Scientist: The target is a hemerythrin HHE cation-binding protein from Pseudomonadota: MKRSPVLLTLSREHHRALVLALRIARCHDGAGQAALRHSVPRIFRDELVPHFQEEEQGVLPQLVMAGESALVQRTLEEHRQMRDLVARLESGDLSSLKPFAILLKAHIQFEERELFATAQAVLPSHYLDQHD
The starting antibody Fv, numbered sequentially along each chain, is: VH: DVQLQESGPSLVKPSQTLSLTCSVTGDSVTSFQWSWIRKFPGNRLEYMGYVHYNGKTKYNPSLKSRISITRDTSKNQYYLDLNSVTTEDTATYYCANIDGDYWGQGTLVTVSA VL: DIVLTQSPATLSVTPGNSVSLSCRASQSVYNYLHWYQQKSHESPRLLIKAASELMSGIPSRFSGSGSGTDFTLSINSVETEDFGMYFCQQYLSDPWTFGGGTKLEIK

Structure prediction before any mutation:
């Protein structure tokens, strides 16, 4: 089924996030990892944090009111875990790169397959059909 | 504006079913998601349960075998049934929407022999 | 269940002074927290939704702050109509729960 405007906007942002996860997963050398230490937190702050905030301020409260608290709590916990991993990366812990990439990819798959699919099915059309 | 009014017995005997009605005026009972809340002596508030847009009910686990929340759109009302009451169920009972911005006045129900 | 601990249990204040009421959650509720006022012989009244959003018709002397586990309701320059009970309530985790309340009374 075609996704509503609210969910389609969020879903389109997932492509760039998947590209980031792949870049991290393919990086095996120290120079590349040192470069990612600087670029990943910047991309996270500029692109992923606003994406998380839009979900946290919009669709997640709507899902709580629709009885989907378990999906909402999982989403919020995964957002927290990614924020923590990026903070560790910023402090110099390069061992955070792989866990972050794994979690980011799995999180996007969870959002597409479960969170957004559920939102499309249970949320009222007056919310889902909003623009911007 | 939306107004809620609880109605039902003020006295119920132990082991009986407590049945309350919330009458909604000013909008349709289908326009909101609904809850029942009670306030015990000593000012403790407890969510008893609620119904969401998708028709799912959520009941407080302490009550889930005893509680039922239903609605009747033709009468613009929703209901609480609480089975097998004890004196510990003595409280003021409120109907409210789940957002918390509309409340009834509350009705005191005493459970005693 | 998420336990909400409100402190103090009773707060005595002279009208005109400012107060802060505390609500602490046993685990993070993010910003999924409401504040209610309940005066004697009245129903609860929603003051603040989502930790910090002041409801329409509530005086601007009320404000809410905090997120996660620590939340504060502030009343700047308390008026006589503000005396009564104040409850916090979380709506993130089932079952939804209330704090034990803070009684605001005249000193």
């Amino acid at each position: 089924m075609k996704r509503s405007p609210v969910l389609l906007t969020l879903s389109r942002e997932h492509h760039r996030a998947l590209v980031l996860a792949l870049r991290i997963a393919r990086c095996h050398d120290g120079a590349g990892q040192a470069a990612l230490r600087h670029s990943v937190p910047r991309i996270f702050r500029d692109e992923l944090v606003p994406h998380f905030q839009e979900e946290e301020q919009g669709v997640l409260p709507q899902l709580v009111m629709a009885g989907e608290s378990a999906l909402v709590q999982r989403t919020l916990e995964e957002h927290r875990q990614m924020r923590d991993l990026v903070a560790r990366l910023e402090s110099g812990d390069l061992s955070s790169l792989k866990p972050f990439a794994i979690l980011l990819k799995a999180h996007i798959q969870f959002e597409e397959r479960e969170l957004f699919a559920t939102a499309q099915a249970v949320l009222p059309s007056h919310y889902l059909d909003q623009h911007d | 504006d939306v107004q809620l009014q609880e109605s039902g017995p003020s006295l119920v005997k132990p082991s009986q079913t407590l049945s309350l009605t919330c009458s909604v005026t000013g909008d349709s009972v289908t326009s909101f998601q609904w809850s029942w809340i009670r306030k015990f002596p000593g000012n403790r508030l407890e969510y008893m349960g609620y119904v969401h847009y998708n028709g799912k009910t959520k009941y407080n686990p302490s009550l889930k075998s005893r509680i039922s929340i239903t609605r009747d759109t033709s009468k613009n009302q929703y209901y609480l049934d609480l089975n097998s009451v004890t004196t510990e169920d003595t409280a003021t009972y409120y109907c409210a929407n789940i957002d918390g911005d509309y409340w009834g006045q509350g009705t005191l129900v005493t459970v005693s022999a | 269940d998420i336990v909400l601990t409100q402190s103090p249990a009773t707060l005595s204040v002279t009208p005109g002074n400012s107060v802060s009421l505390s609500c602490r959650a046993s685990q993070s509720v993010y910003n999924y927290l409401h504040w209610y006022q309940q005066k004697s012989h009245e129903s609860p009244r929603l003051l603040i939704k989502a930790a910090s959003e002041l409801m329409s018709g509530i005086p601007s002397r009320f404000s809410g702050s905090g997120s996660g586990t620590d939340f504060t309701l502030s009343i700047n320059s308390v008026e006589t109509e503000d005396f009564g009970m104040y409850f916090c309530q979380q709506y993130l985790s089932d079952p939804w729960t209330f704090g034990g309340g803070t009684k605001l009374e005249i000193k």

Colleague: Every structure we discuss, and every gain, loss or tie, is computed rather than measured.

Scientist: What does light-chain S93I do, in CDR-L3?

Colleague: It ranks better. Serine only grazes the target's Q73, whereas isoleucine packs against it, probably because its larger nonpolar side chain can cover the glutamine's methylene groups. This mutant becomes the parent.

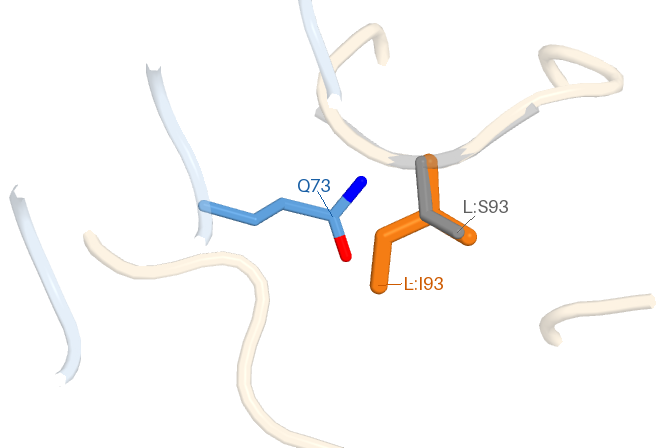
Light-chain S93I beside target Q73, with the old side chain gray, the new one orange and the target blue. Throughout, dashed lines are the polar contacts of just the one model drawn; the text follows the consensus of the predictions, so the two can differ.

Scientist: And heavy-chain K58L with light-chain I93T+D94E?

Colleague: The score is essentially unchanged, so the parent stays. In CDR-H2, position 58 loses its packing and backbone hydrogen bond with the target's loop residue G67, but heavy-chain K56 picks up such a bond, perhaps compensating. Light-chain T93 only brushes target Q73, and E94 is as marginal to target S69 as the aspartate.

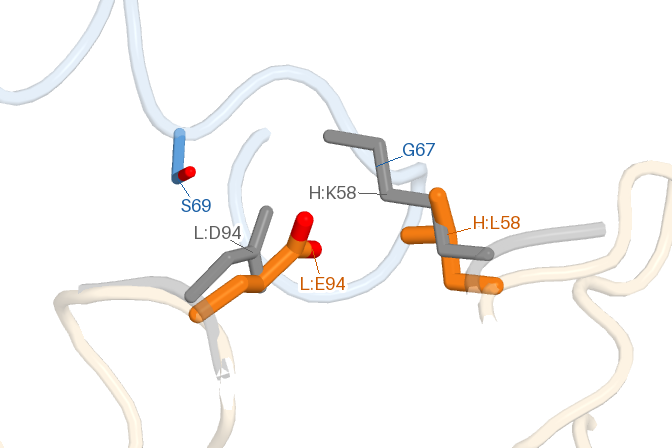
Heavy-chain K58L and light-chain D94E with target G67 and S69.

Scientist: What about heavy-chain Y53R with light-chain Y30W+L92I?

Colleague: That mutant scores below the parent. In CDR-H2, tyrosine rests on target A66 and P124, while arginine hardly reaches P124. Light-chain W30, in CDR-L1, keeps the contact with target L76, and I92 adds packing on V72 and a backbone hydrogen bond to Q73. Losing the ring may outweigh those gains, but the edits aren't separated.

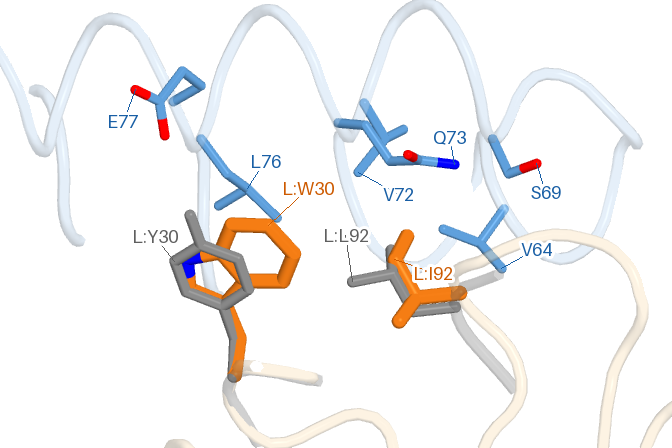
Light-chain Y30W+L92I with target V72, Q73, L76 and nearby residues.

Scientist: How does heavy-chain N54D+I98N with light-chain Y32L fare?

Colleague: It ranks far worse, and the model cannot place the antibody reliably. In the parent, light-chain Y32 in CDR-L1 covers target V64 and L76, heavy-chain I98 in CDR-H3 lies against M65, and heavy-chain N54 skims V122. Two hydrophobic contacts are altered together, so no single edit can be blamed.

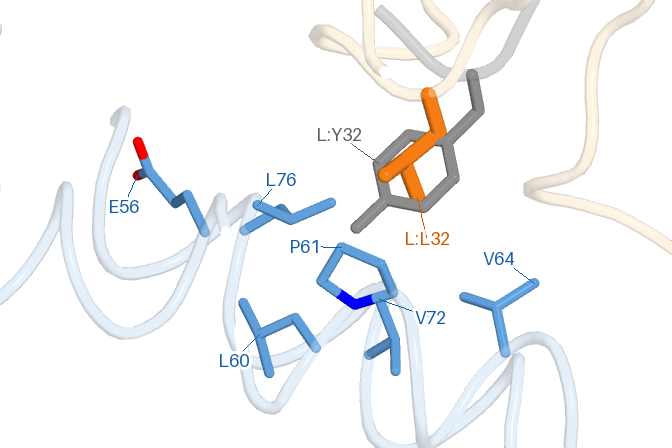
Light-chain Y32L with target V64, V72, L76 and nearby residues.

Scientist: Take heavy-chain Y53K+N54P+D99T.

Colleague: It ranks about level, and the parent is kept. K53 gives up target A66 and P124 for a faint touch on V122, P54 has no lasting contact, and T99 in CDR-H3 grazes M65 as aspartate does. Heavy-chain K56 now packs against target G67, possibly offsetting the lost ring.

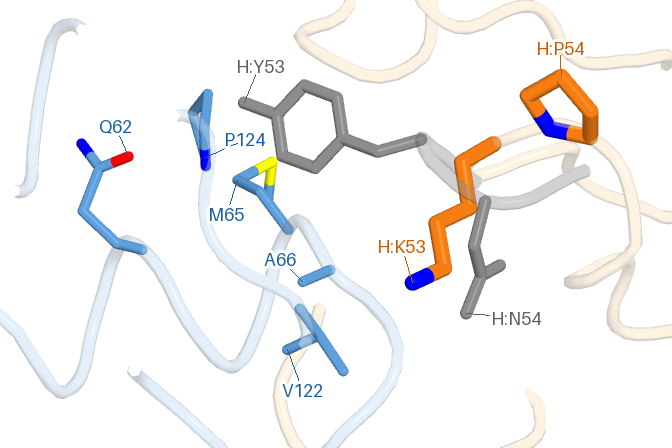
Heavy-chain Y53K+N54P with target A66, V122, P124 and nearby residues.

Scientist: What happens with heavy-chain D99H alone?

Colleague: It is computed to be unfavorable. Histidine packs against target M65, which aspartate scarcely reaches. A ring beside methionine looks reasonable, so the contacts don't explain the drop.

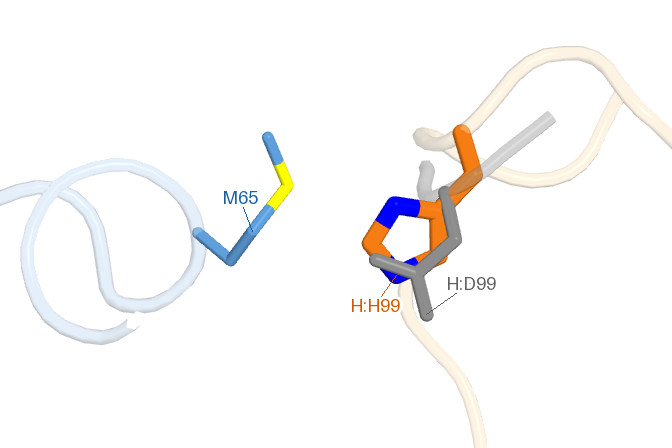
Heavy-chain D99H beside target M65.

Scientist: And heavy-chain I98L with light-chain Y32R+I93R?

Colleague: By the model, that is much less likely to bind, and no dependable complex emerges. The replaced residues pack on target M65, V64, L76 and Q73. Arginine at light-chain 32 would bring charge to a hydrophobic patch, a plausible but unisolated cause.

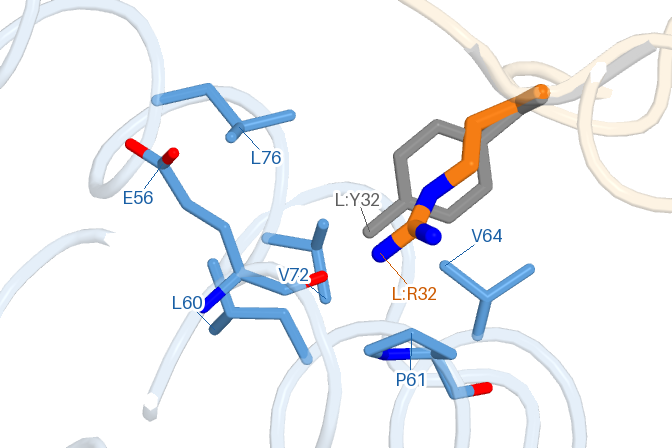
Light-chain Y32R laid onto the parent's pose, with target V64, L76 and nearby residues.

Scientist: How about light-chain Y32W+Y91F+I93V?

Colleague: It is far inferior by the score, again with an uncertain pose. Each edit is chemically conservative, yet Y32 on target V64 and L76, Y91 in CDR-L3 on M65, and I93 on Q73 all change at once. Tryptophan may be too bulky, or a tyrosine hydroxyl may matter.

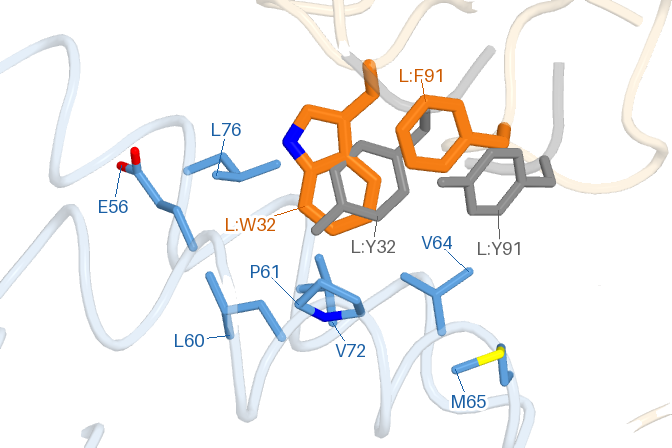
Light-chain Y32W+Y91F with target V64, M65, L76 and nearby residues.

Scientist: What comes of heavy-chain Q33S+H52Y+D99H?

Colleague: This scores above the parent and replaces it. In CDR-H1, serine keeps glutamine's hydrogen bond to the backbone of target M65. In CDR-H2, Y52 gives up histidine's bond to that backbone but packs across M65 as well as A66 and G67. H99 also lies against M65. Since D99H alone is unfavorable, the gain presumably needs one or both other edits, perhaps with the small serine making room for the larger ring.

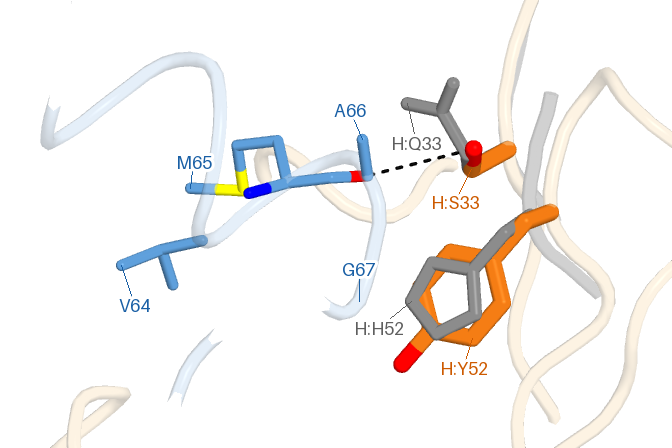
Heavy-chain Q33S+H52Y with target V64, M65, A66 and G67.

Scientist: What does light-chain Y32S do on that parent?

Colleague: It is computed to be strongly unfavorable. Tyrosine spans the target's helical residues V64, V72 and L76, while serine merely brushes P61. Light-chain Y30, N31 and D94 find new contacts, but the heavy chain loses its hydrogen bonds to target M65 and G67 and its packing on P124. The ring seems to position the whole antibody.

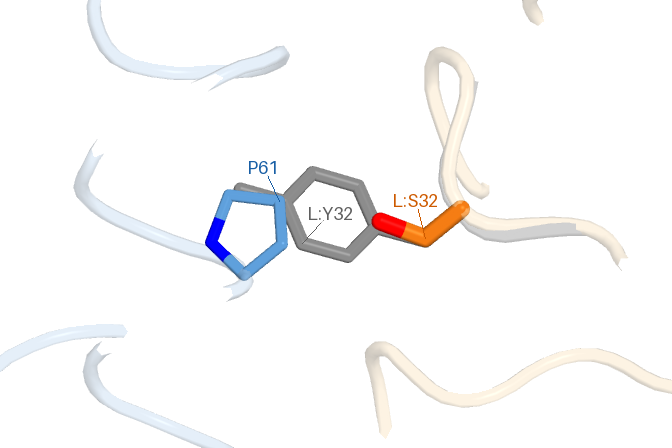
Light-chain Y32S near target P61, with the parent laid onto the mutant's pose.

Scientist: And heavy-chain S33K?

Colleague: The mutant scores far below the parent. Lysine retains the hydrogen bond to target M65's backbone and even adds packing there, so the contacts don't account for it. A long, charged side chain may be costly in that space.

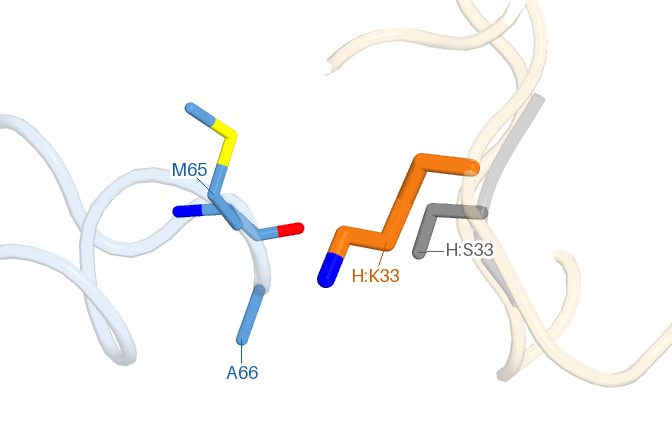
Heavy-chain S33K with target M65 and A66.

Scientist: What about heavy-chain I98N by itself?

Colleague: It ranks far better and is carried forward. Isoleucine packs on target M65 and asparagine hardly meets it, so contacts don't explain the gain. A more polar residue might suit the CDR-H3 loop or ease crowding around the methionine. The earlier loss involving I98N comes with two other edits and a different parent.

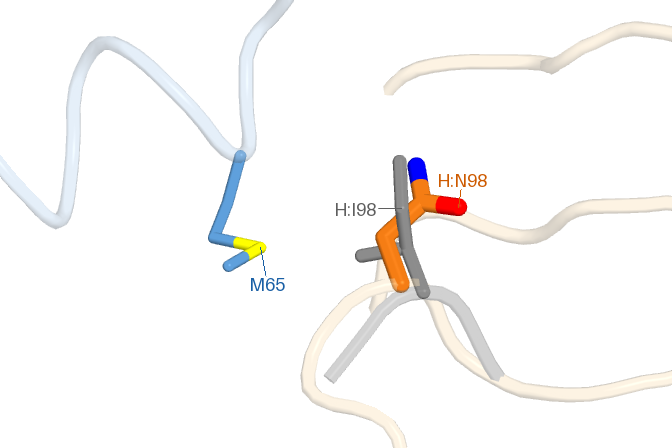
Heavy-chain I98N beside target M65.

Scientist: How does heavy-chain Y53R do alone?

Colleague: It is inferior by the score. Arginine keeps packing on target P124 and hydrogen-bonds to V122's backbone, and heavy-chain N98 gains a bond to target M65's backbone. But the contact with target A66 goes. A flat ring may suit the alanine and proline better, although lysine here ties when accompanied by other edits.

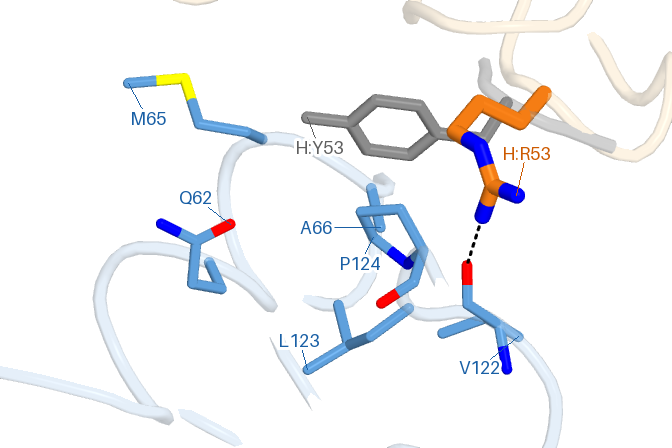
Heavy-chain Y53R with target A66, V122, P124 and nearby residues.

Scientist: And light-chain Y32V?

Colleague: That is less likely to bind, by the model. Valine only skims target L76, leaving the V64, V72 and L76 patch without its ring. Light-chain Y30 gains packing on target E77, and L92 on V72, apparently not enough. Being hydrophobic seems insufficient without tyrosine's reach.

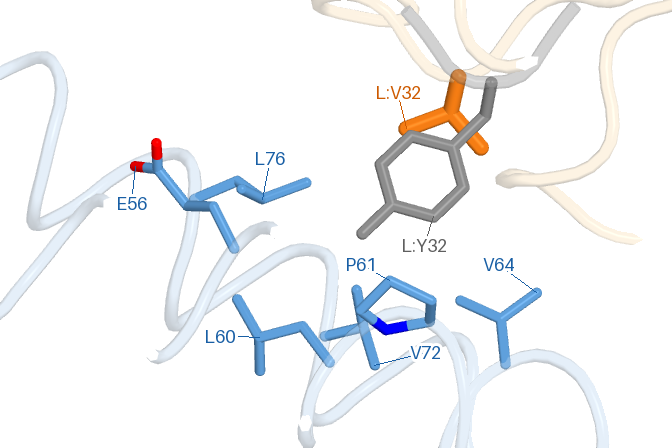
Light-chain Y32V with target V64, V72, L76 and nearby residues.

Scientist: What is the effect of heavy-chain S33N?

Colleague: It ranks worse. Asparagine keeps the hydrogen bond to target M65's backbone and adds packing on M65 and A66. Heavy-chain N98 and light-chain Y91 gain contacts too, while heavy-chain Y53 trades target A66 for L123. Together with lysine, this suggests that extra bulk at 33 fits poorly.

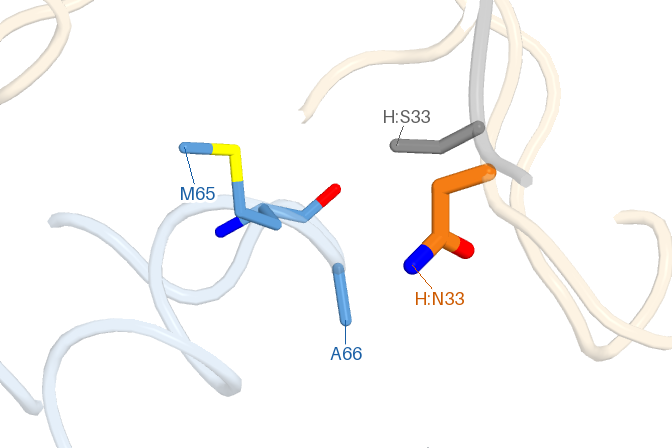
Heavy-chain S33N with target M65 and A66.

Scientist: How about heavy-chain H99Y?

Colleague: It scores on a par with the parent, which stays. Tyrosine packs on target M65 as histidine does and adds a hydrogen bond to Q62. Either ring seems to serve, and the bond brings no evident benefit.

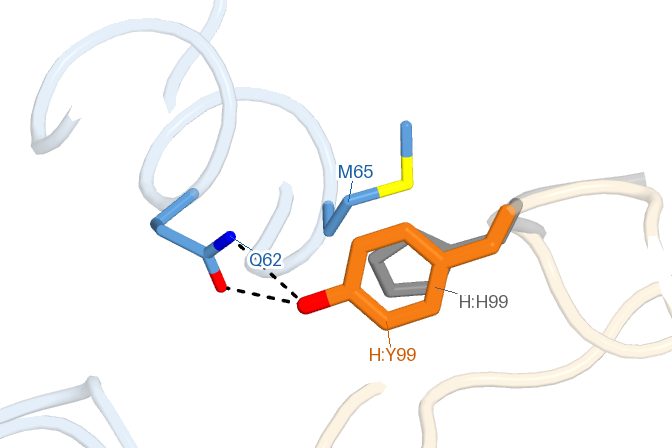
Heavy-chain H99Y with target Q62 and M65.

Scientist: And heavy-chain Y52P?

Colleague: That is computed to be highly unfavorable. Tyrosine covers target M65, A66 and G67, whereas proline reaches only A66, and new packing of heavy-chain K58 on G67 doesn't rescue it. Proline's constrained backbone may also distort CDR-H2.

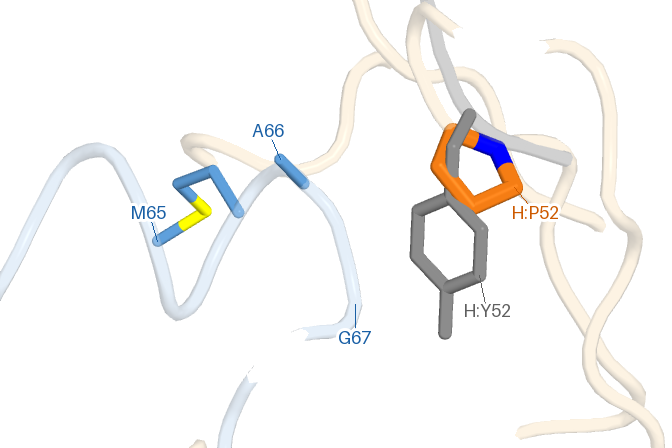
Heavy-chain Y52P with target M65, A66 and G67.

Scientist: Which design comes out best overall?

Colleague: The one with heavy-chain Q33S+H52Y+I98N+D99H and light-chain S93I. It ranks far better than the start, with a confidently predicted interface.
Its sequence is: VH: DVQLQESGPSLVKPSQTLSLTCSVTGDSVTSFSWSWIRKFPGNRLEYMGYVYYNGKTKYNPSLKSRISITRDTSKNQYYLDLNSVTTEDTATYYCANNHGDYWGQGTLVTVSA VL: DIVLTQSPATLSVTPGNSVSLSCRASQSVYNYLHWYQQKSHESPRLLIKAASELMSGIPSRFSGSGSGTDFTLSINSVETEDFGMYFCQQYLIDPWTFGGGTKLEIK

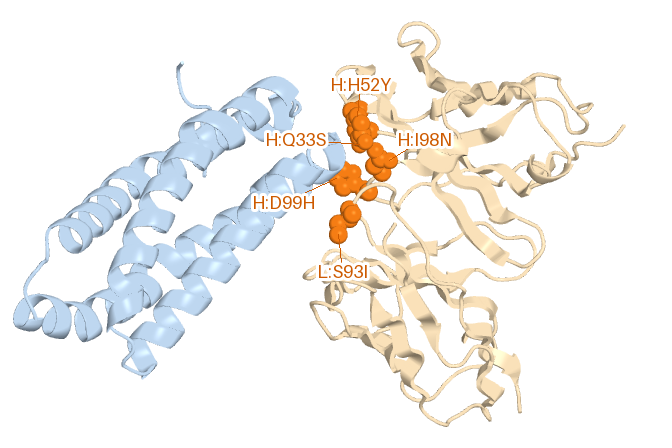
The final complex, with the target pale blue, the antibody pale orange and side chains that differ from the start as orange spheres.

Scientist: So what does this target want from a binder?

Colleague: The predictions favor rings around target M65, supplied by heavy-chain Y52 and H99 and light-chain Y91 and W96. They favor tyrosine at light-chain 32 over the V64, V72 and L76 patch, flanked by light-chain Y30 on L76 and L92 on Q73 and L76. Heavy-chain Y53 covers target A66 and P124.

The hydrogen bonds go to the target's backbone: a small serine at heavy-chain 33 reaches M65, and heavy-chain K58 reaches G67, though that lysine appears replaceable. Asparagine is preferred to isoleucine at heavy-chain 98, and isoleucine to serine at light-chain 93, although neither makes a firm contact in the final complex.

The predictions argue against shrinking light-chain 32, enlarging heavy-chain 33, or putting proline at heavy-chain 52 or arginine at 53. Added contacts alone are a poor guide, since several mutants gain them and still score below the parent.